Scientist: The target is the BRCT domain of DNA ligase from Xylella fastidiosa: AHTAPLNGQSVVLTGKLASLTREAAATRLEMLGAKIVGSVSKKTSFLVAGEDPGSKLDKAHALHVDIWDEARLLAFLGQYSAQ

The starting design is a 94-residue minibinder: HNEKEIIQEAKYDLSDFVDKLINDPNFENKSDKEIEKLIEEFIKKNKIPVRLLDKLYDFLKYILRKDKAYSKKEKRRLRRIIKLFKKLIKKLQQ

Predicted structure:
């Protein structure tokens, strides 16, 4: 069996993305093994921050959760889109 | 744009809106009418069809029940928002 790149990882999406919807981003991350969660906790693997991310970004900073901007997300997803 | 994508984007927008509101340090100072106005403004700004509001209400109840990351204070504030969201839906559906 093929091990998915984000297997076992939980991800929060917050703020509007410019290049794709959050639903589309969530679907692609789920295809790579991620679990999309609604709230930030110490167990959150990373948060993707779009425009105007609000209090979820603040919580990620406070809990030292890794934070990706949209450019980072797109670069990561681009590694797997051709497959 | 299919309806599934529309509702899922609305759920993300609603989740961000409620998290911002329940973490507002002035939340306890807001009247029910003030909170209802903020919810109405959210609905208008995001151009959310009235027919989808019941699904958004159900989504809020779901995250209150299932999301373990909310503190007791945040849950109390979310319960108040859910009550006022339901009240506003009934008003808008008349």
């Amino acid at each position: 069996a093929h091990t998915a790149p984000l297997n076992g990882q939980s991800v929060v999406l917050t703020g509007k993305l410019a290049s794709l919807t959050r639903e589309a981003a969530a679907t692609r991350l789920e295809m790579l093994g991620a679990k999309i969660v609604g709230s930030v906790s110490k167990k959150t693997s990373f948060l993707v921050a779009g425009e105007d991310p609000g209090s979820k970004l603040d919580k990620a900073h406070a809990l030292h959760v890794d934070i990706w901007d949209e450019a980072r997300l797109l670069a990561f997803l681009g590694q797997y889109s051709a497959q | 744009h299919n309806e599934k994508e529309i509702i899922q984007e609305a759920k993300y927008d609603l989740s961000d809106f409620v998290d911002k509101l329940i973490n507002d340090p002035n939340f306890e100072n807001k009247s029910d009418k003030e909170i209802e106005k903020l919810i109405e403004e959210f609905i208008k700004k995001n151009k959310i069809p009235v027919r989808l509001l019941d699904k958004l209400y159900d989504f809020l109840k779901y995250i209150l029940r299932k999301d373990k990351a909310y503190s007791k204070k945040e849950k109390r504030r979310l319960r108040r928002i859910i009550k006022l969201f339901k009240k506003l839906i009934k008003k808008l559906q008349q």

How does it sit?

Colleague: All the structures and binding effects here are computed, not measured. The binder lays its first helix across the target, with Glu9, Asp13, Asp16 and Asp19 facing a basic patch formed by target Lys16, Arg22 and Lys56. In a binder loop, Asp67 hydrogen-bonds to target Ser39.

Scientist: The first candidate is Lys20His, in helix 1, where the lysine only grazes target Asp52 and Ser55. Which bin does it fall into: stronger binder, weaker binder or no change?

Colleague: Stronger binder, by prediction, so it becomes the incumbent, the design we build on. The backbone of His20 hydrogen-bonds to target Ser55, and binder Ala69 settles against target Ser39. That suggests better seating rather than a specific role for the ring.

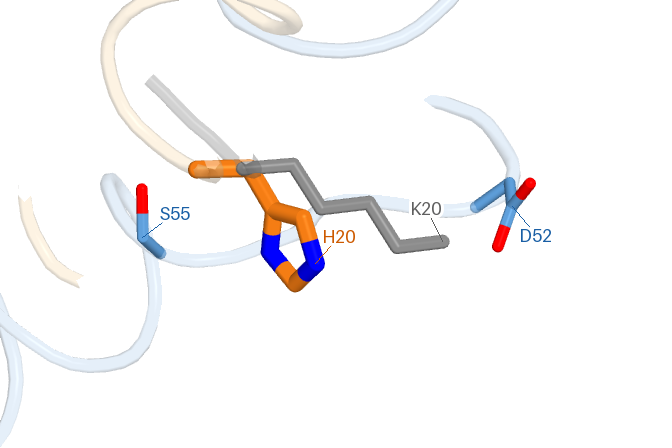
Lys20His near target Asp52 and Ser55, with the old side chain gray, the new one orange and target residues blue. Throughout, dashed lines are the polar contacts of just the one model drawn; the description keeps to bonds found in a majority of the models.

Scientist: Next is Glu9Gln/Tyr12Phe. Glu9 lies against target Thr21, salt-bridges Arg22 and hydrogen-bonds to the backbone of Arg22 and Glu23. Tyr12 rests on target Leu13 and Arg22. Summarise the consequence for binding.

Colleague: Greatly reduced predicted binding, so the incumbent stays. No reliable pose emerges, and this pair alone cannot tell us which substitution is responsible.

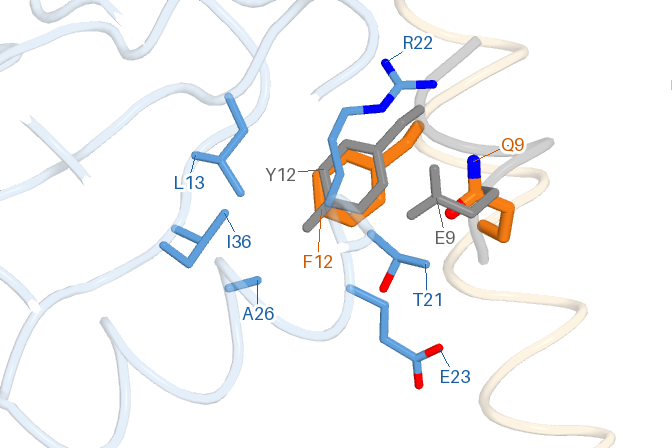
Glu9Gln/Tyr12Phe with target Leu13, Thr21, Arg22 and Glu23.

Scientist: Asp16 bridges target Arg22 and Lys56, and hydrogen-bonds to Thr14 and the Gly15 backbone. How would you characterise Asp16Ser?

Colleague: Severely impaired binding in the prediction, with no dependable placement. Serine is short and neutral, so it probably cannot hold both positive side chains as the carboxylate does.

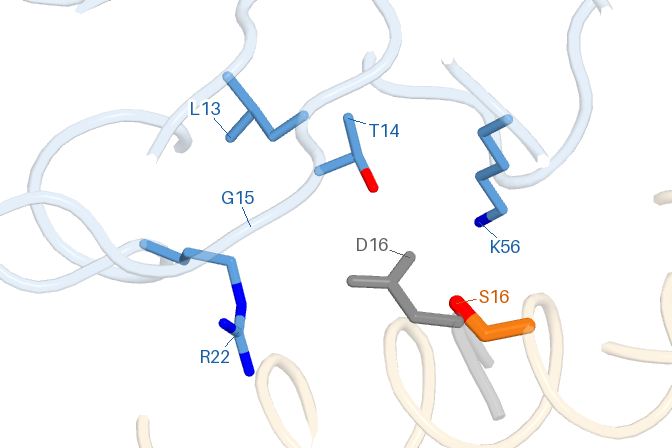
Asp16Ser with target Thr14, Gly15, Arg22 and Lys56.

Scientist: Glu9Gln alone changes the acid paired with target Arg22. Does it enhance binding?

Colleague: No, it sharply reduces predicted binding, and the pose is uncertain. Glutamine has similar reach but no charge, so this incumbent seems to depend on the carboxylate's grip on the arginine and the nearby target backbone.

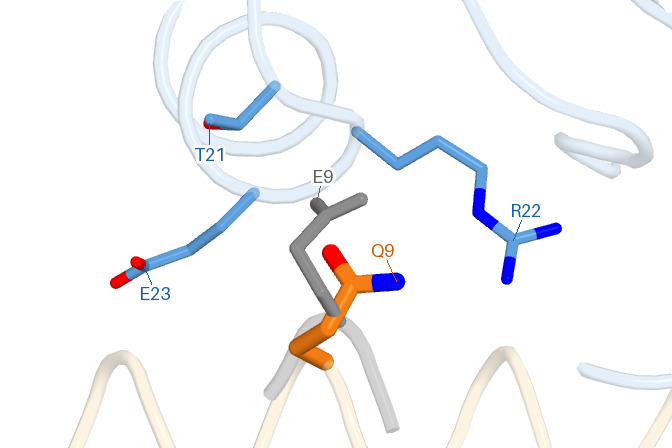
Glu9Gln with target Thr21, Arg22 and Glu23.

Scientist: In Lys4Glu/His20Lys, the old Lys4 skims target Glu23, and His20 has its backbone bond to target Ser55. Is this an upgrade over the incumbent?

Colleague: No, it's a predicted downgrade. Glu4 finds no lasting partner, Lys20 only brushes target Ser55, and binder Ala69 leaves target Ser39. Undoing the earlier gain could explain it, though Glu4 may contribute.

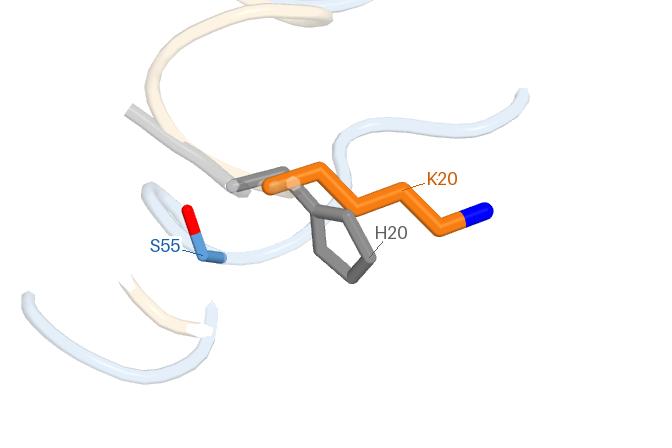
His20Lys beside target Ser55.

Scientist: Glu5 hydrogen-bonds to target Thr21, while Glu74, in helix 4, salt-bridges target Lys59. Quick question: does Glu5Tyr/Glu74Tyr bind better?

Colleague: No, it's expected to bind far worse. Tyr5 hardly reaches target Glu23, and Tyr74 holds nothing consistently. Binder Asp19 gains a hydrogen bond to target Ser55 but loses its salt bridge to Lys56, and the contacts gained by His20 and Ala69 disappear. Bulky neutral rings apparently replace these acids poorly, though their effects cannot be separated.

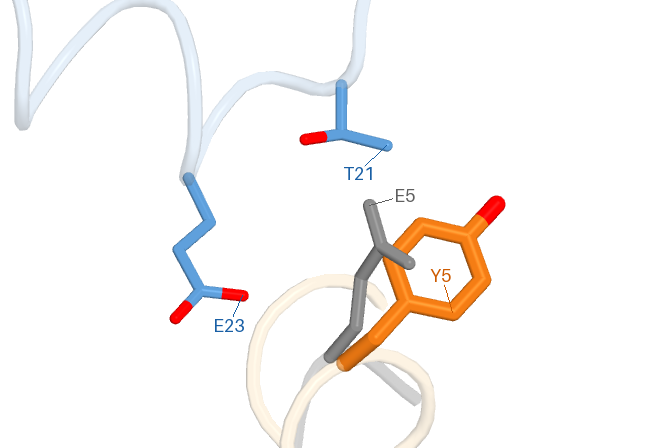
Glu5Tyr with target Thr21 and Glu23.

Scientist: Glu9Phe/Asp19Glu changes that partner of target Arg22 again, along with Asp19, which salt-bridges target Lys56 and bonds through its backbone to Ser55. Stronger, weaker or no change?

Colleague: Much weaker, as computed, and without a trustworthy pose. Phenylalanine cannot supply the polar bonds, and glutamate keeps the charge but carries it farther out. Either could be costly.

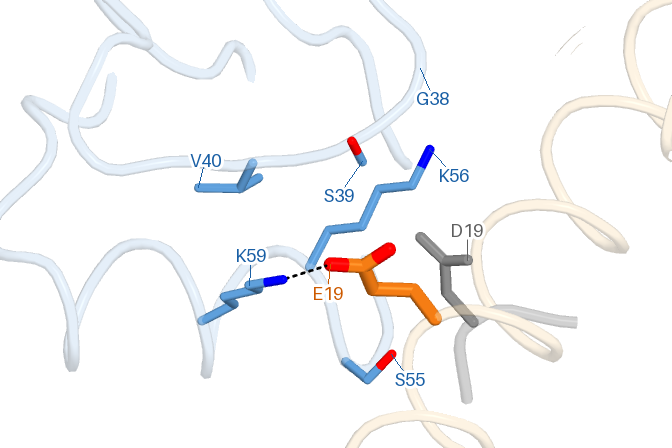
Asp19Glu with target Ser39, Ser55, Lys56 and Lys59.

Scientist: Glu9Tyr/Tyr12Glu swaps the acid beside target Thr21 and Arg22 with the ring over target Leu13. What's your summary?

Colleague: Heavily reduced binding is predicted, and the binder finds no convincing position. The same groups are present, so placement probably matters: the swap would put a charge against the target's leucine and a ring where the backbone offers hydrogen bonds.

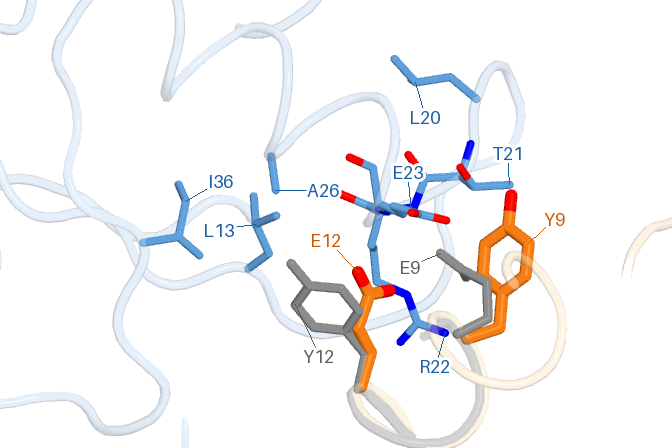
Glu9Tyr/Tyr12Glu laid onto the earlier design's pose, with target Leu13, Thr21, Arg22 and Glu23.

Scientist: Lys4Leu/Asp19Asn replaces the lysine that skims target Glu23 and the aspartate paired with target Lys56. Characterise that outcome.

Colleague: Badly impaired binding, as modelled, with an unresolved pose. Asparagine cannot form a salt bridge, which makes it the likelier cause, but neither substitution is tested alone.

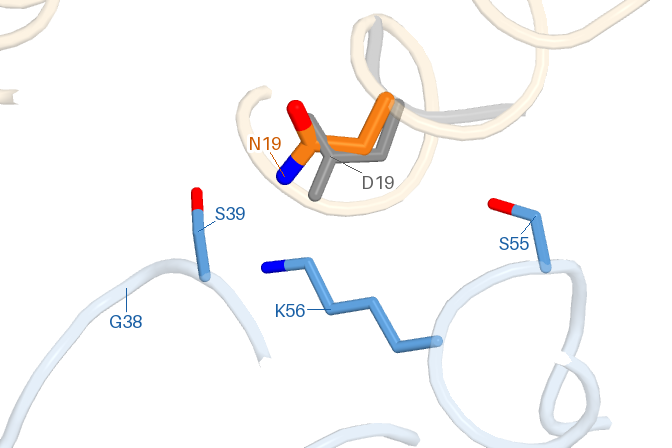
Asp19Asn laid onto the earlier design's pose, with target Gly38, Ser39, Ser55 and Lys56.

Scientist: Tyr12 rests on target Leu13 and Arg22, and His20 bonds to target Ser55 through its own backbone. Does Tyr12Phe/His20Asp enhance binding?

Colleague: Yes, it enhances predicted binding, and both substitutions carry forward. Phe12 keeps the same packing, so the hydroxyl looks dispensable. Asp20 retains the backbone bond and adds hydrogen bonds to the side chain and backbone of target Ser55. A short acceptor plausibly suits that site, though the gain belongs to the pair.

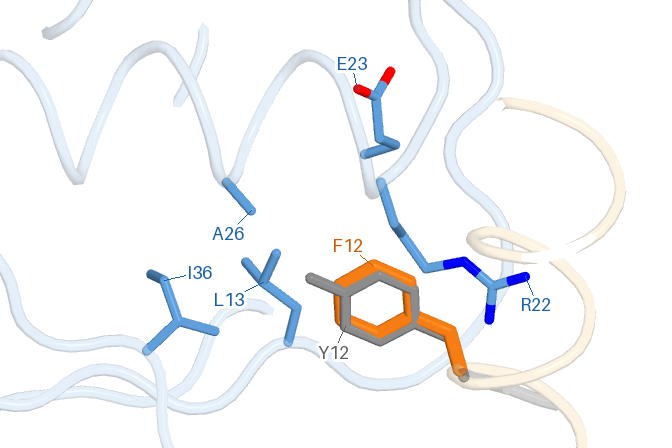
Tyr12Phe with target Leu13, Arg22, Ala26 and Ile36.

Scientist: Ile81, in helix 4, has no persistent contact with the target. Is Ile81Val an upgrade?

Colleague: No, it's a sideways move in the prediction, so isoleucine stays. Valine doesn't engage the target either, and trimming a side chain away from the interface probably changes little.

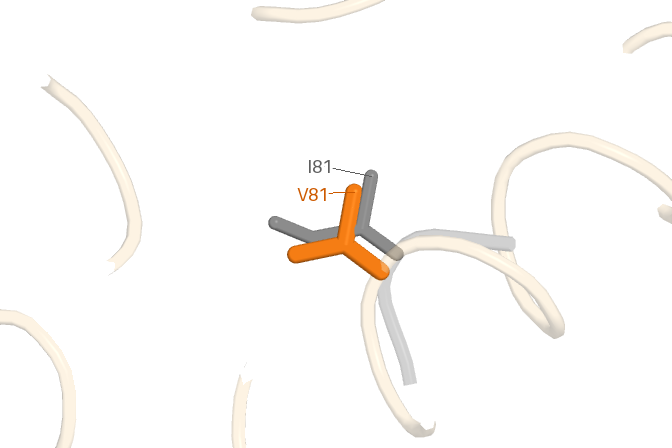
Ile81Val, with no target residue close enough to draw.

Scientist: Tyr70, in the binder's loop, only brushes target Ser39. Does Tyr70Thr make it bind better?

Colleague: No, computed binding stays about the same, and tyrosine remains. Thr70 makes no stable contact, and binder Asp67 loses a hydrogen bond to the backbone of target Ser39. Those interactions appear to add little here.

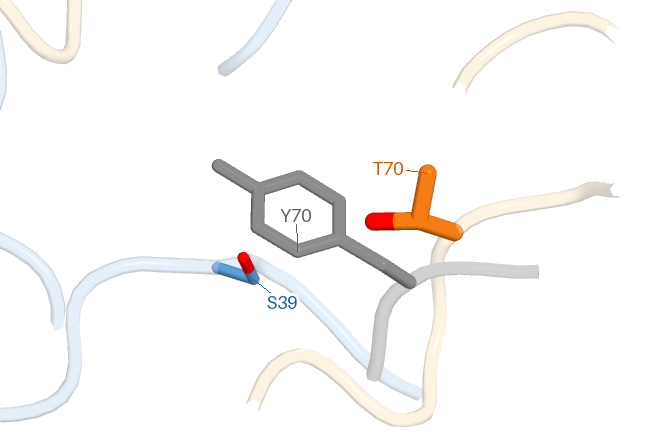
Tyr70Thr near target Ser39.

Scientist: Now take Glu9Gln/Asp67Glu. Glu9 holds target Arg22 and the adjoining backbone, while Asp67 hydrogen-bonds to the side chain and backbone of target Ser39. Which bin?

Colleague: Weaker binder, by prediction. Gln9 keeps only its packing against target Thr21. Glu67 preserves the hydrogen bonds and nestles against target Gly38 and Ser39, and binder Phe12 also meets target Glu23. The losses at position 9 seem to outweigh those additions.

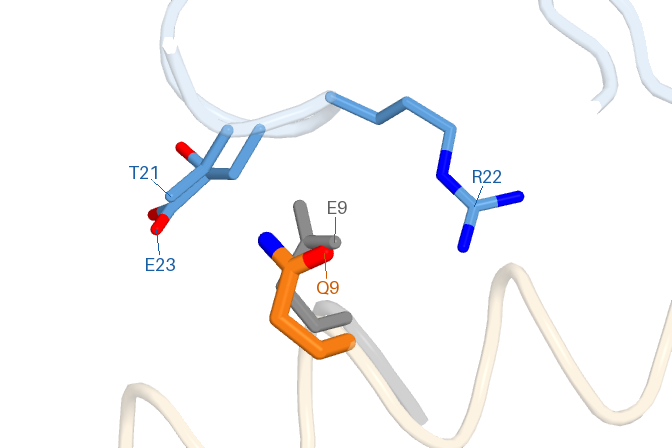
Glu9Gln beside target Thr21, Arg22 and Glu23.

Scientist: Asp67Glu/Ala69Gly changes the aspartate bonded to target Ser39 and the alanine resting against it. Summarise the effect.

Colleague: Enhanced predicted binding, making this the incumbent. Glu67 packs against target Gly38 and Ser39, hydrogen-bonding to their backbones and the serine side chain. The Gly69 backbone bonds to target Ser39 and Lys59. Glutamate's reach and glycine's flexibility may together let the loop fit more closely.

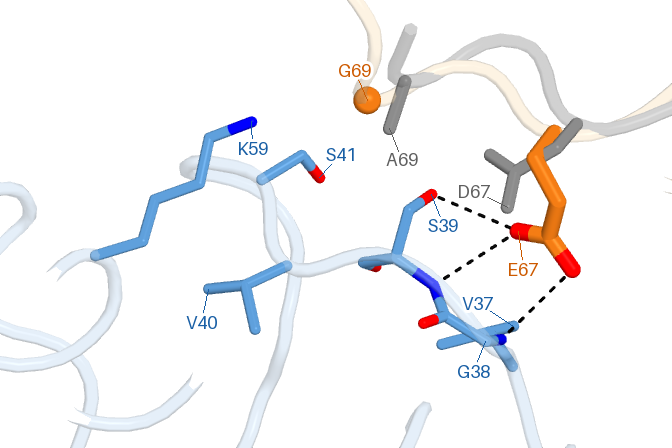
Asp67Glu/Ala69Gly with target Gly38, Ser39 and Lys59.

Scientist: On that incumbent, Glu9Gln/Ile81Val alters the acid gripping target Arg22 and the isoleucine away from the interface. How would you characterise it?

Colleague: Essentially unchanged binding, as modelled, so neither is kept. Gln9 merely grazes target Thr21, and Val81 stays out of contact. The local contacts don't explain this tolerance, given how much Glu9Gln costs earlier. Perhaps the added bonds around target Ser39 and Ser55 now hold the binder in place.

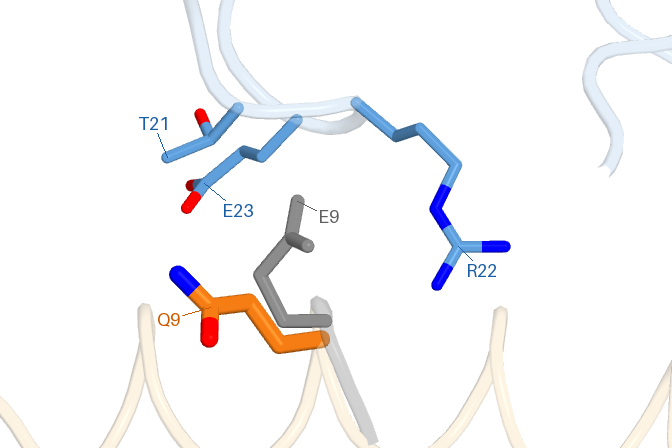
Glu9Gln near target Thr21, Arg22 and Glu23.

Scientist: Asp13, in helix 1, salt-bridges target Lys16 and Arg22. Does Asp13Leu enhance binding?

Colleague: No, predicted binding is about the same, and aspartate stays. Leu13 scarcely meets target Arg22, and binder Glu9 loses its packing on target Thr21 and its bonds to the target backbone. The contacts alone don't account for such a small effect.

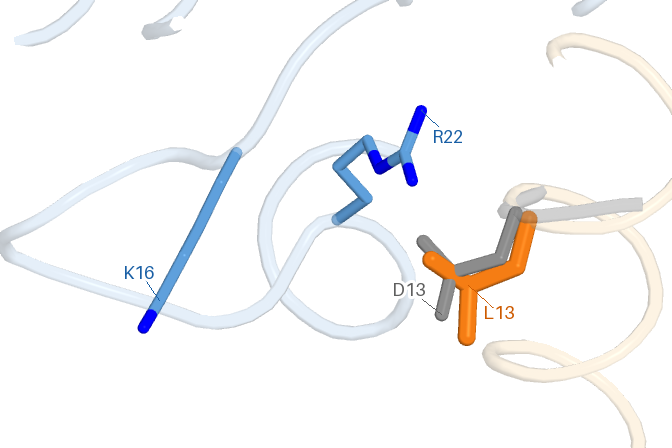
Asp13Leu with target Lys16 and Arg22.

Scientist: Ser15, on the same helix, hydrogen-bonds to target Lys56. Is Ser15Gln an upgrade?

Colleague: No, it's a computed downgrade. Gln15 reaches target Gly38 instead, packing there and bonding to its backbone. Meanwhile the backbone bonds from Asp20 to target Ser55 and from Gly69 to target Lys59 disappear, as does Tyr70's packing on target Ser39. The longer side chain may nudge both helix and loop out of place.

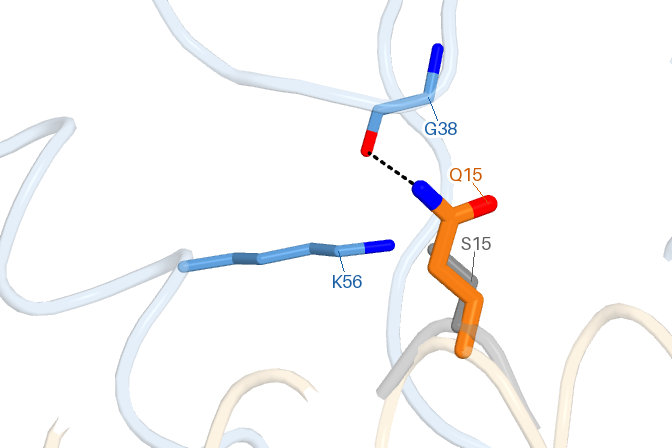
Ser15Gln with target Gly38 and Lys56.

Scientist: Which design comes out best overall?

Colleague: The one carrying Tyr12Phe/Lys20Asp/Asp67Glu/Ala69Gly, predicted to bind far better than the start: HNEKEIIQEAKFDLSDFVDDLINDPNFENKSDKEIEKLIEEFIKKNKIPVRLLDKLYDFLKYILRKEKGYSKKEKRRLRRIIKLFKKLIKKLQQ

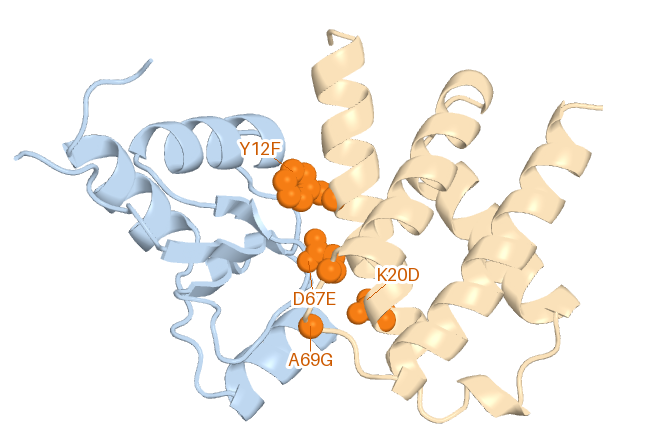
The final complex, with the target pale blue, the binder pale orange and side chains that differ from the start as orange spheres.

Scientist: So what does this target want from a binder?

Colleague: The predictions favor an acidic helix face against target Arg22 and Lys56. Binder Asp16, which bridges them, has the clearest support, while the evidence for Glu5, Asp19 and Glu74 comes only from paired substitutions. Glu9 is worth keeping, although it matters less once other contacts develop, and Asp13 tolerates leucine at that stage.

Around those acids, the predictions favor an aromatic ring at position 12 over target Leu13, a small serine at 15, and aspartate at 20 beside target Ser55. In the loop, they favor Glu67 together with Gly69, against target Gly38, Ser39 and Lys59. They argue against neutralising the central acids, replacing interface glutamates with bulky rings, or lengthening the side chain at position 15.